Biochemist: The target is a DUF4258 domain-containing protein: MELKFNYGKRELYLSHHAADRMFQRAGCRDIKEVSEKTAEIINNGFAAKIKLSRGTETVIAYKDFCIHIRENTITTVKYNNAYFCAA

The starting antibody Fv, numbered sequentially along each chain, is: VH: EVQLVESGGGLVQPGRSLRLSCTTSGFTYNIKNISWFRQAPGKGLEWVGFIRDNSDGPTAEYAAFVKGRFTISRDDSRSIAYLQMTSLKPEDTAVYYCSRGPINDDGKTYWGQGTLVTVSS VL: DILMTQTPLSLSVTPGQPASISCKSSQSLDDDYVLHSLYWYLQKPGQSPQLLIYEIDDLASGVPERFSGSGSGTDFTLKIRRVEAEDVGVYYCMQYNPFSMTFGQGTKVEIK

Modelled complex:
């Protein structure tokens, strides 16, 4: 909740769920590493809007991971399969 | 202060080679996701290729017209990306730009000023 | 490869009037889970290109709010609500996916 990130003109917030995924999937060991990994993905990743049955999301993919963003909230972290970040 | 500078352009004969450099500075992160574009005199923008960073090292993608003639590489310790051009043809005459994307946390994609390559007898 | 077709190729506008530029892709940019993005650039006379809009409809930093982007599928639009003298130049759409980038032909905007 308190972790914030700039993306373009937007301020993004890391959800509790996405933080848990950073610990579980990205091997982060503390909140500082969660913040650093999330910023790395945002600042270097390929971003696109995808249409899902539940609405449009922004996905940012970098190296092994991608993050999903809905309404300025980073909702989860998934594995990046060659920039195919399906729901 | 963020900056990209292309260099290495000039006049070359058809069939020869030329290496362009894209020097970056002022970025918080390394020279990841560098793209090369070109613009022939009086014509539109055309993508040449880009280089990205993957877990297993950098990889590059190229426009179809390149057909193995150009190679993009990078030296992260010097914050430089390269465009090595071989078997140059008159139709490769253009201003060549490098650009750093994707969008940054400041909301911008950065471009250099360009370097002119003229391929002529 | 994805082909991007812009219309019109040239546009002469009275200051203060709206302008609209269409960009059409040869295949849908939202039909599968491969990521696609759509950008708009302006190249002012004698300058390098500058980003106007990223990800279909998000304004880049420093871009006036008179610019807007929209679209989906194969059809995308850039609009300028009220054209100003500083808006002259050539406008390009560009599709971007992890494997390639493709520009439209460009639309030259002039003040009449």
């Amino acid at each position: 909740m308190e972790l914030k990130f700039n993306y373009g003109k937007r301020e993004l917030y890391l959800s509790h769920h996405a933080a848990d995924r950073m610990f579980q999937r990205a091997g982060c060991r503390d909140i500082k590493e969660v913040s650093e990994k999330t910023a790395e993905i945002i600042n270097n990743g390929f971003a696109a809007k995808i249409k899902l049955s539940r609405g449009t999301e922004t996905v940012i993919a970098y190296k092994d991971f991608c993050i999903h963003i809905r309404e300025n909230t980073i909702t989860t972290v998934k594995y990046n399969n060659a920039y195919f970040c399906a729901a | 202060e963020v900056q990209l500078v292309e260099s290495g352009g000039g006049l070359v004969q058809p069939g020869r080679s030329l290496r362009l450099s894209c020097t970056t500075s002022g970025f918080t992160y390394n020279i990841k996701n560098i793209s090369w574009f070109r613009q022939a005199p009086g014509k539109g923008l055309e993508w040449v290729g880009f280089i990205r960073d993957n877990s297993d090292g950098p990889t590059a993608e190229y426009a179809a017209f390149v057909k193995g003639r150009f190679t993009i590489s990078r030296d992260d310790s010097r914050s430089i990306a390269y465009l090595q051009m071989t078997s140059l043809k008159p139709e490769d005459t253009a201003v060549y730009y490098c650009s750093r994307g994707p969008i940054n946390d400041d909301g911008k994609t950065y471009w250099g000023q360009g370097t002119l390559v003229t391929v002529s007898s | 490869d994805i082909l991007m077709t812009q219309t019109p190729l040239s546009l002469s506008v009275t200051p203060g009037q709206p302008a609209s530029i269409s960009c059409k892709s040869s295949q849908s940019l939202d039909d599968d889970y491969v990521l696609h993005s759509l950008y708009w650039y302006l190249q002012k006379p004698g300058q390098s290109p500058q980003l106007l809009i990223y990800e279909i409809d998000d304004l880049a930093s420093g871009v006036p709010e008179r610019f807007s982007g929209s679209g989906s599928g194969t059809d995308f639009t850039l609009k300028i609500r009220r054209v100003e003298a500083e808006d002259v130049g050539v406008y390009y759409c560009m599709q971007y996916n992890p494997f390639s980038m493709t520009f439209g032909q460009g639309t030259k905007v002039e003040i009449k």

Structural biologist: The structures are modeled, so every effect on binding is a prediction rather than a measurement.

Biochemist: Light Ser37 hydrogen-bonds to the backbone of target Ala47 and rests against Ala48. Does S37Y leave affinity intact?

Structural biologist: No, predicted affinity drops sharply. No reliable binding arrangement emerges, possibly because a tyrosine ring cannot fit so close to the target backbone. Serine stays.

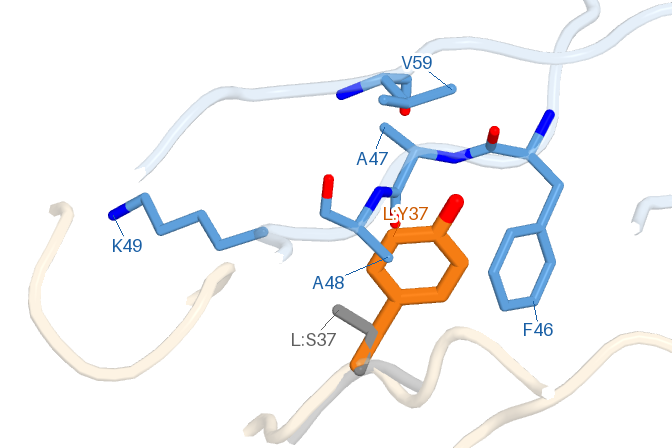
Light S37Y overlaid on the earlier pose, with the old side chain gray, the new one orange, and target residues including Ala47 and Ala48 blue. Only one of the repeated predictions is pictured each time, with dashes for its possible hydrogen bonds; the text goes by what most predictions agree on, which may be fewer bonds.

Biochemist: Light Glu55 hydrogen-bonds with target Tyr7 and Lys49 and touches Ala47. Is E55D enhancing, neutral or detrimental?

Structural biologist: Neutral, as modeled. Aspartate gives up target Tyr7 but lies against Ala48 and bonds to the Lys49 backbone, which may compensate. Glutamate stays.

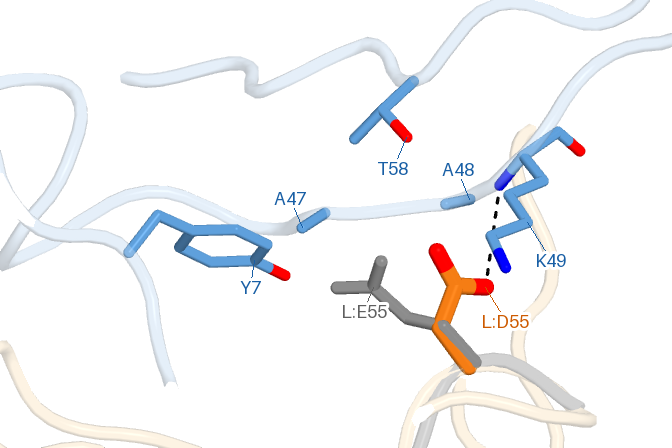
Light E55D with target Tyr7, Ala48 and Lys49.

Biochemist: Light Asp58 forms a salt bridge with target Lys49. After D58N, how well does the antibody bind?

Structural biologist: About as well as before, by prediction. Asparagine only grazes that lysine, suggesting the bridge is dispensable. The substitution is not kept.

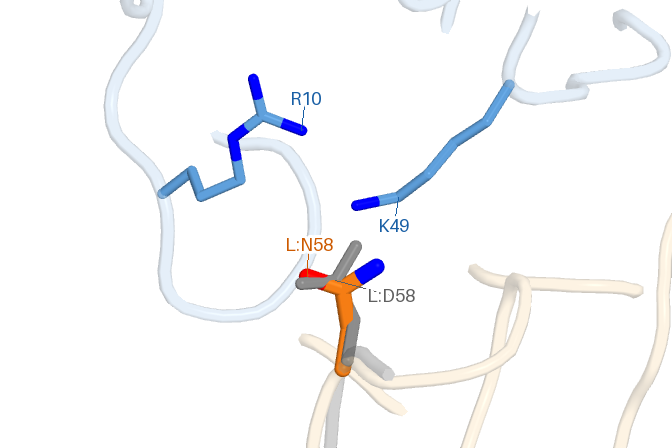
Light D58N with target Arg10 and Lys49.

Biochemist: Will light D58K, reversing that bridging aspartate's charge, let the antibody engage more strongly?

Structural biologist: No, it is predicted to engage far less strongly. Its placement becomes uncertain, plausibly because target Lys49 and Arg10 repel the lysine. Neutralizing this position seems tolerable, unlike making it positive. Aspartate stays.

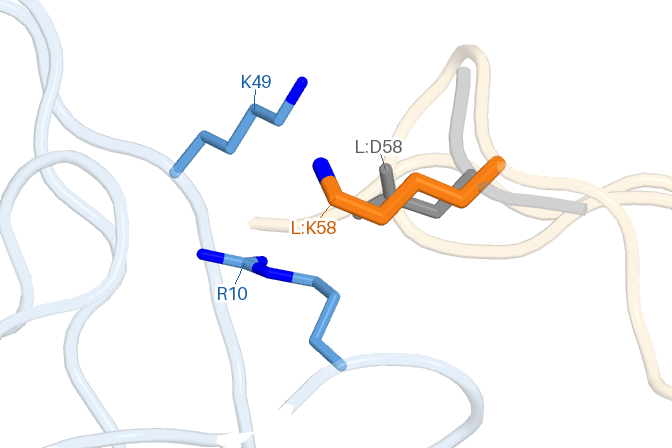
Light D58K with target Arg10 and Lys49.

Biochemist: Light Tyr54, in the framework, leans on target Tyr7. Does Y54W preserve affinity?

Structural biologist: Predicted affinity actually increases, making this the best design so far. Tryptophan covers target Gly8 as well as Tyr7, so its broader ring probably helps. Heavy Asp53 and Asn54 gain bonds to target Tyr62 and Tyr83, but those also appear in the neutral steps.

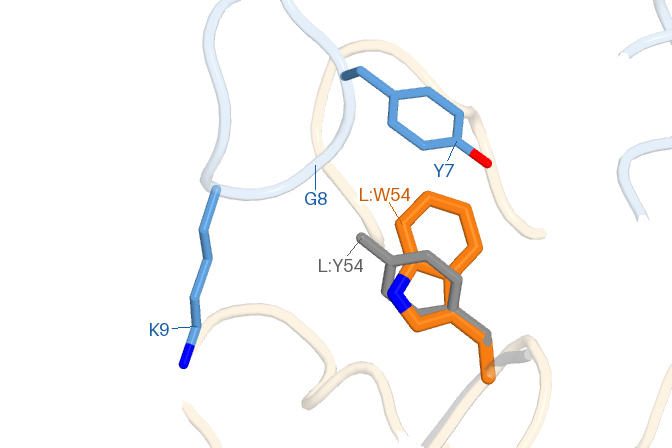
Light Y54W with target Tyr7, Gly8 and Lys9.

Biochemist: Heavy Asn104, in CDR-H3, touches target Tyr7 and Ile42 and bonds to the Gly8 and Ile42 backbones. How would you classify N104R?

Structural biologist: Enhancing, in the prediction, so it joins light Trp54 in the best design so far. Arginine keeps those contacts and adds hydrogen bonds to the target's Gly45 backbone and, through its own backbone, Asn43. Its reach and multiple donors likely suit backbone carbonyls. Light Asp58 also gains a salt bridge with target Arg10.

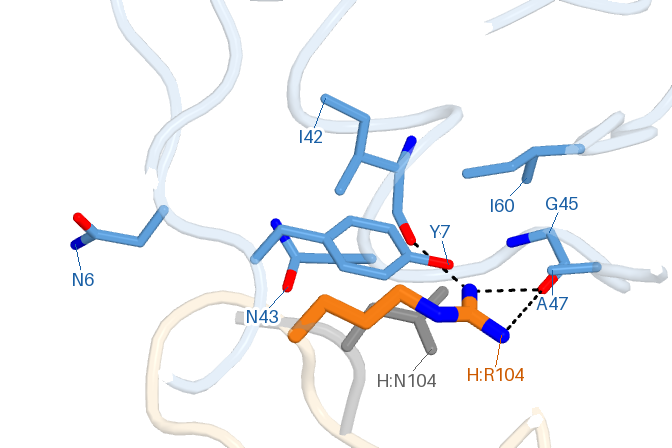
Heavy N104R with target Tyr7, Ile42, Asn43 and Gly45.

Biochemist: Heavy Asn54 bonds to target Tyr83, heavy Asp105 bonds to target Asn43, and light Tyr33 touches target Phe84. After heavy N54K/D105V with light Y33F, how well does it bind?

Structural biologist: Far less well, the prediction says, so none is kept. Light Phe33 retains its contact, but heavy Lys54 finds no stable partner and heavy Val105 loses the bonds to target Asn43. Lost polar contacts may matter, though no single substitution can be blamed.

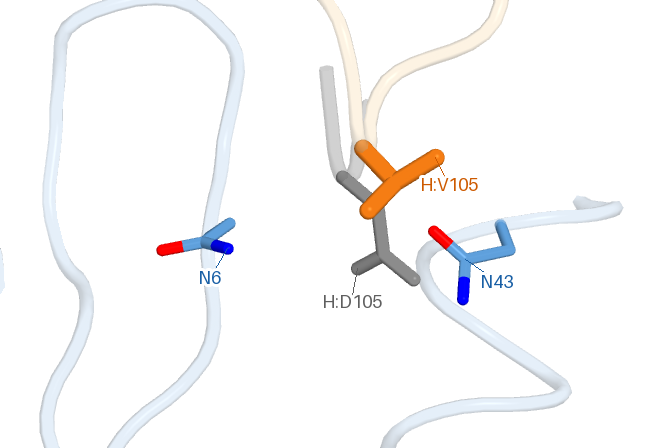
Heavy D105V with target Asn6 and Asn43.

Biochemist: Will heavy N54T alone, replacing the CDR-H2 partner of target Tyr83, strengthen engagement?

Structural biologist: No, modeled binding weakens, so asparagine stays. Threonine makes no lasting contact, and heavy Asn33 loses its bond to the target's Asn44 backbone. Either loss, or a change in loop shape, could contribute.

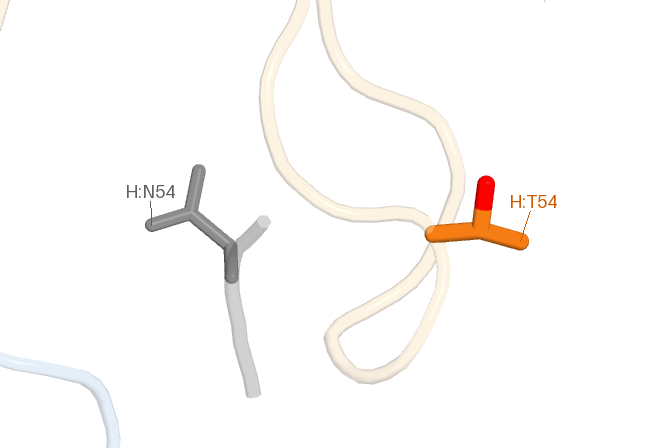
Heavy N54T, with the earlier binder overlaid on the new pose and no target residue near enough to draw.

Biochemist: Light Leu35, in CDR-L1, starts out against target Phe46, Ala48 and Val59. Does L35E leave affinity intact?

Structural biologist: No, computed affinity falls steeply. The antibody adopts a different pose, with glutamate bonding to target His68 and pairing with Lys78. The original hydrophobic patch probably cannot accommodate a charge. Leucine stays.

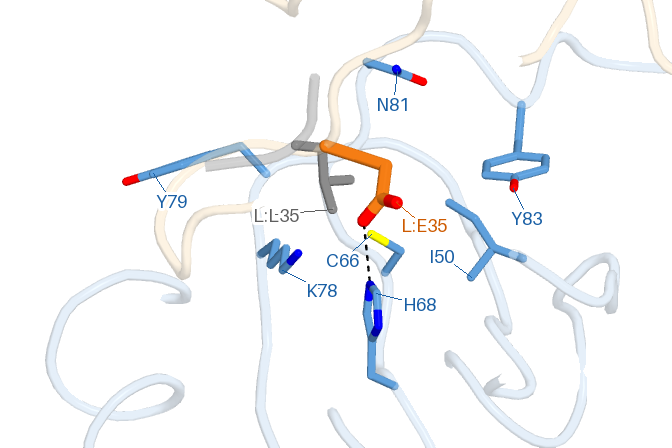
Light L35E, with the earlier binder overlaid on the new pose, near target His68, Lys78, Tyr79 and Asn81.

Biochemist: Heavy Arg104 lies against target Tyr7 and Ile42, bonding with Gly8, Ile42, Asn43 and Gly45. Is R104Y enhancing, neutral or detrimental?

Structural biologist: Strongly detrimental, as predicted. Tyrosine keeps the packing and reaches target Ala47, but of those hydrogen bonds only the one to Gly8 survives. Packing apparently cannot replace them, so arginine stays.

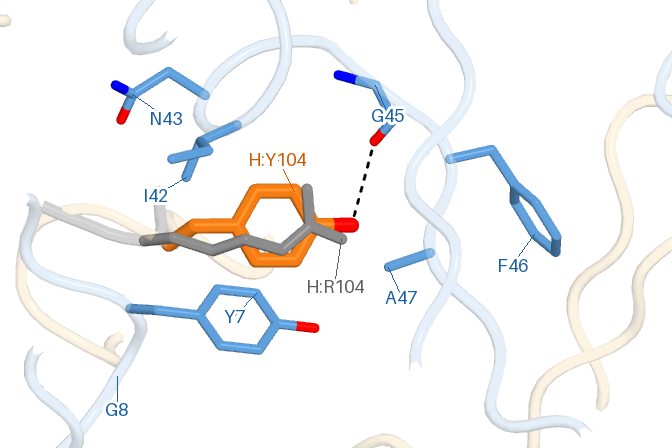
Heavy R104Y with target Tyr7, Ile42, Gly45 and Ala47.

Biochemist: Heavy Asp105 touches target Asn43 and bonds to it through both backbone and side chain. How is binding after D105S?

Structural biologist: Expected to be about the same, so it is not adopted at this step. Serine keeps the bonds, suggesting the charge is unnecessary. Heavy Asn54 loses its bond to target Tyr83, so that bond alone may not explain the N54T result.

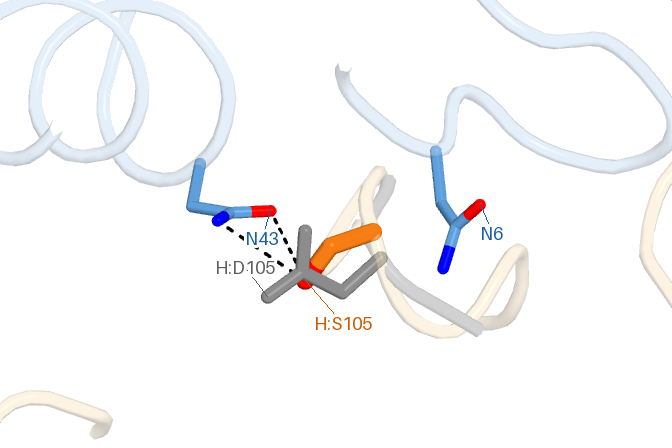
Heavy D105S with target Asn6 and Asn43.

Biochemist: Light Trp54 covers target Tyr7 and Gly8. Will W54T let the antibody engage more strongly?

Structural biologist: No, less strongly in the model. Threonine holds no consistent contact, and light Asp58 and Leu59 lose target Arg10 and Lys9, respectively. A large ring seems to support this whole patch. Tryptophan stays.

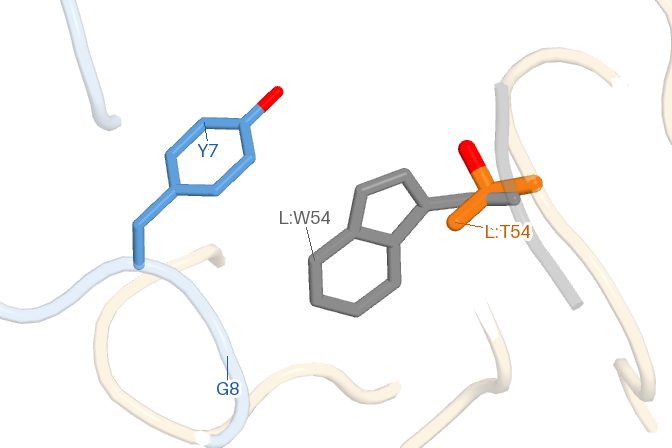
Light W54T with target Tyr7 and Gly8.

Biochemist: Heavy Pro102 grazes target Asn43, heavy Asp105 bonds to it, and light Asn97 brushes target Phe46. Does heavy P102L/D105S with light N97S leave affinity intact?

Structural biologist: Predicted affinity actually rises, and all three enter the best design so far. Heavy Ser105 keeps its bonds and touches target Asn6, while heavy Arg104 reaches target Ile60. Heavy Leu102 and light Ser97 remain marginal, so the contacts do not reveal which substitution helps.

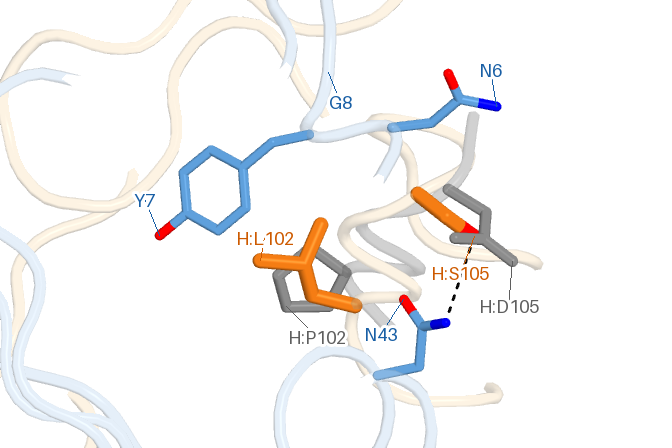
Heavy P102L/D105S with target Asn6, Tyr7, Gly8 and Asn43.

Biochemist: Heavy Arg104 bonds to the target backbone, light Asp58 bridges target Arg10 and Lys49, and light Tyr96 touches target Phe46. How would you classify heavy R104Y with light D58Y/Y96F?

Structural biologist: Strongly detrimental to modeled affinity, and none is kept. Light Phe96 retains its contact, and light Tyr58 trades salt bridges for hydrogen bonds. Heavy Tyr104 packs broadly and bonds to the target's Ala47 backbone, but loses the bonds to Ile42, Asn43 and Gly45. Given its effect alone, R104Y could account for the drop.

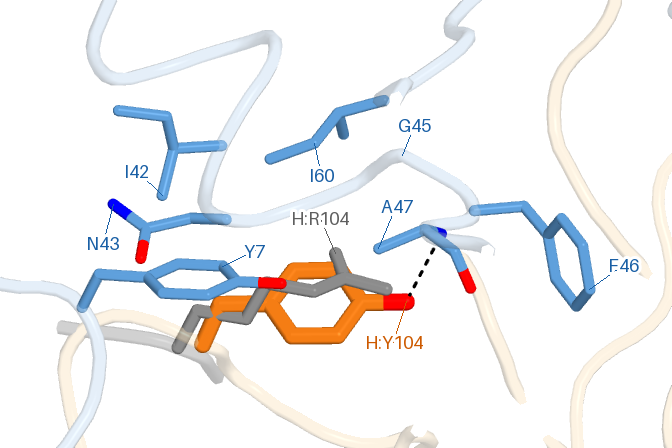
Heavy R104Y with target Tyr7, Ile42, Gly45, Phe46 and Ala47.

Biochemist: Heavy Tyr29 skims target Asn43 and Asn44, heavy Lys32 touches target Asn44, and light Ser97 brushes target Phe46. After heavy Y29N/K32E with light S97G, how well does it bind?

Structural biologist: Predicted binding is about unchanged, and these are not carried forward. Heavy Asn29 has no stable contact, heavy Glu32 meets target Asn44 and Tyr62, and light Gly97 stays peripheral. These positions seem tolerant, though opposing effects could cancel.

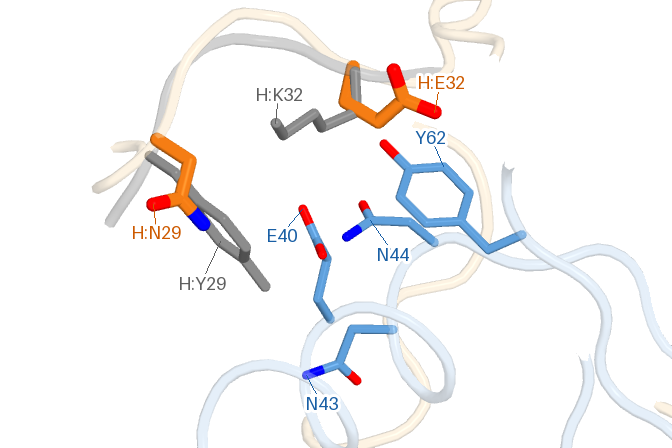
Heavy Y29N/K32E with target Glu40, Asn43, Asn44 and Tyr62.

Biochemist: Which design is best overall?

Structural biologist: The one carrying heavy P102L/N104R/D105S and light Y54W/N97S. It has a confidently modeled interface and is predicted to bind far better than the start: VH: EVQLVESGGGLVQPGRSLRLSCTTSGFTYNIKNISWFRQAPGKGLEWVGFIRDNSDGPTAEYAAFVKGRFTISRDDSRSIAYLQMTSLKPEDTAVYYCSRGLIRSDGKTYWGQGTLVTVSS VL: DILMTQTPLSLSVTPGQPASISCKSSQSLDDDYVLHSLYWYLQKPGQSPQLLIWEIDDLASGVPERFSGSGSGTDFTLKIRRVEAEDVGVYYCMQYSPFSMTFGQGTKVEIK

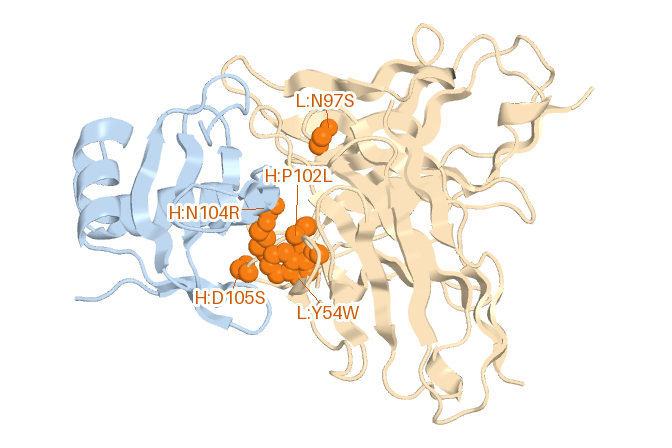
The final complex, with the target pale blue, the binder pale orange, and side chains that differ from the start as orange spheres.

Biochemist: What does this target want from a binder?

Structural biologist: The predictions favor arginine at heavy 104, donating hydrogen bonds to the target's Ile42 and Gly45 backbones, and a large aromatic at light 54 against target Tyr7. They also favor a small residue at light 37, a hydrophobic one at light 35 beside target Ala48 and Val59, and asparagine at heavy 54. At heavy 105, either serine or aspartate can bond to target Asn43.

Around these, light Tyr33, Tyr96 and Pro98 cover the target's aromatic Phe46, Tyr83 and Phe84, while acidic light-chain residues meet target Lys9, Arg10, Lys49 and Lys51, though not every salt bridge appears essential. The predictions disfavor bulk at light 37, negative charge at light 35, positive charge at light 58, a small side chain at light 54, and trading the hydrogen bonds of heavy Arg104 for aromatic packing.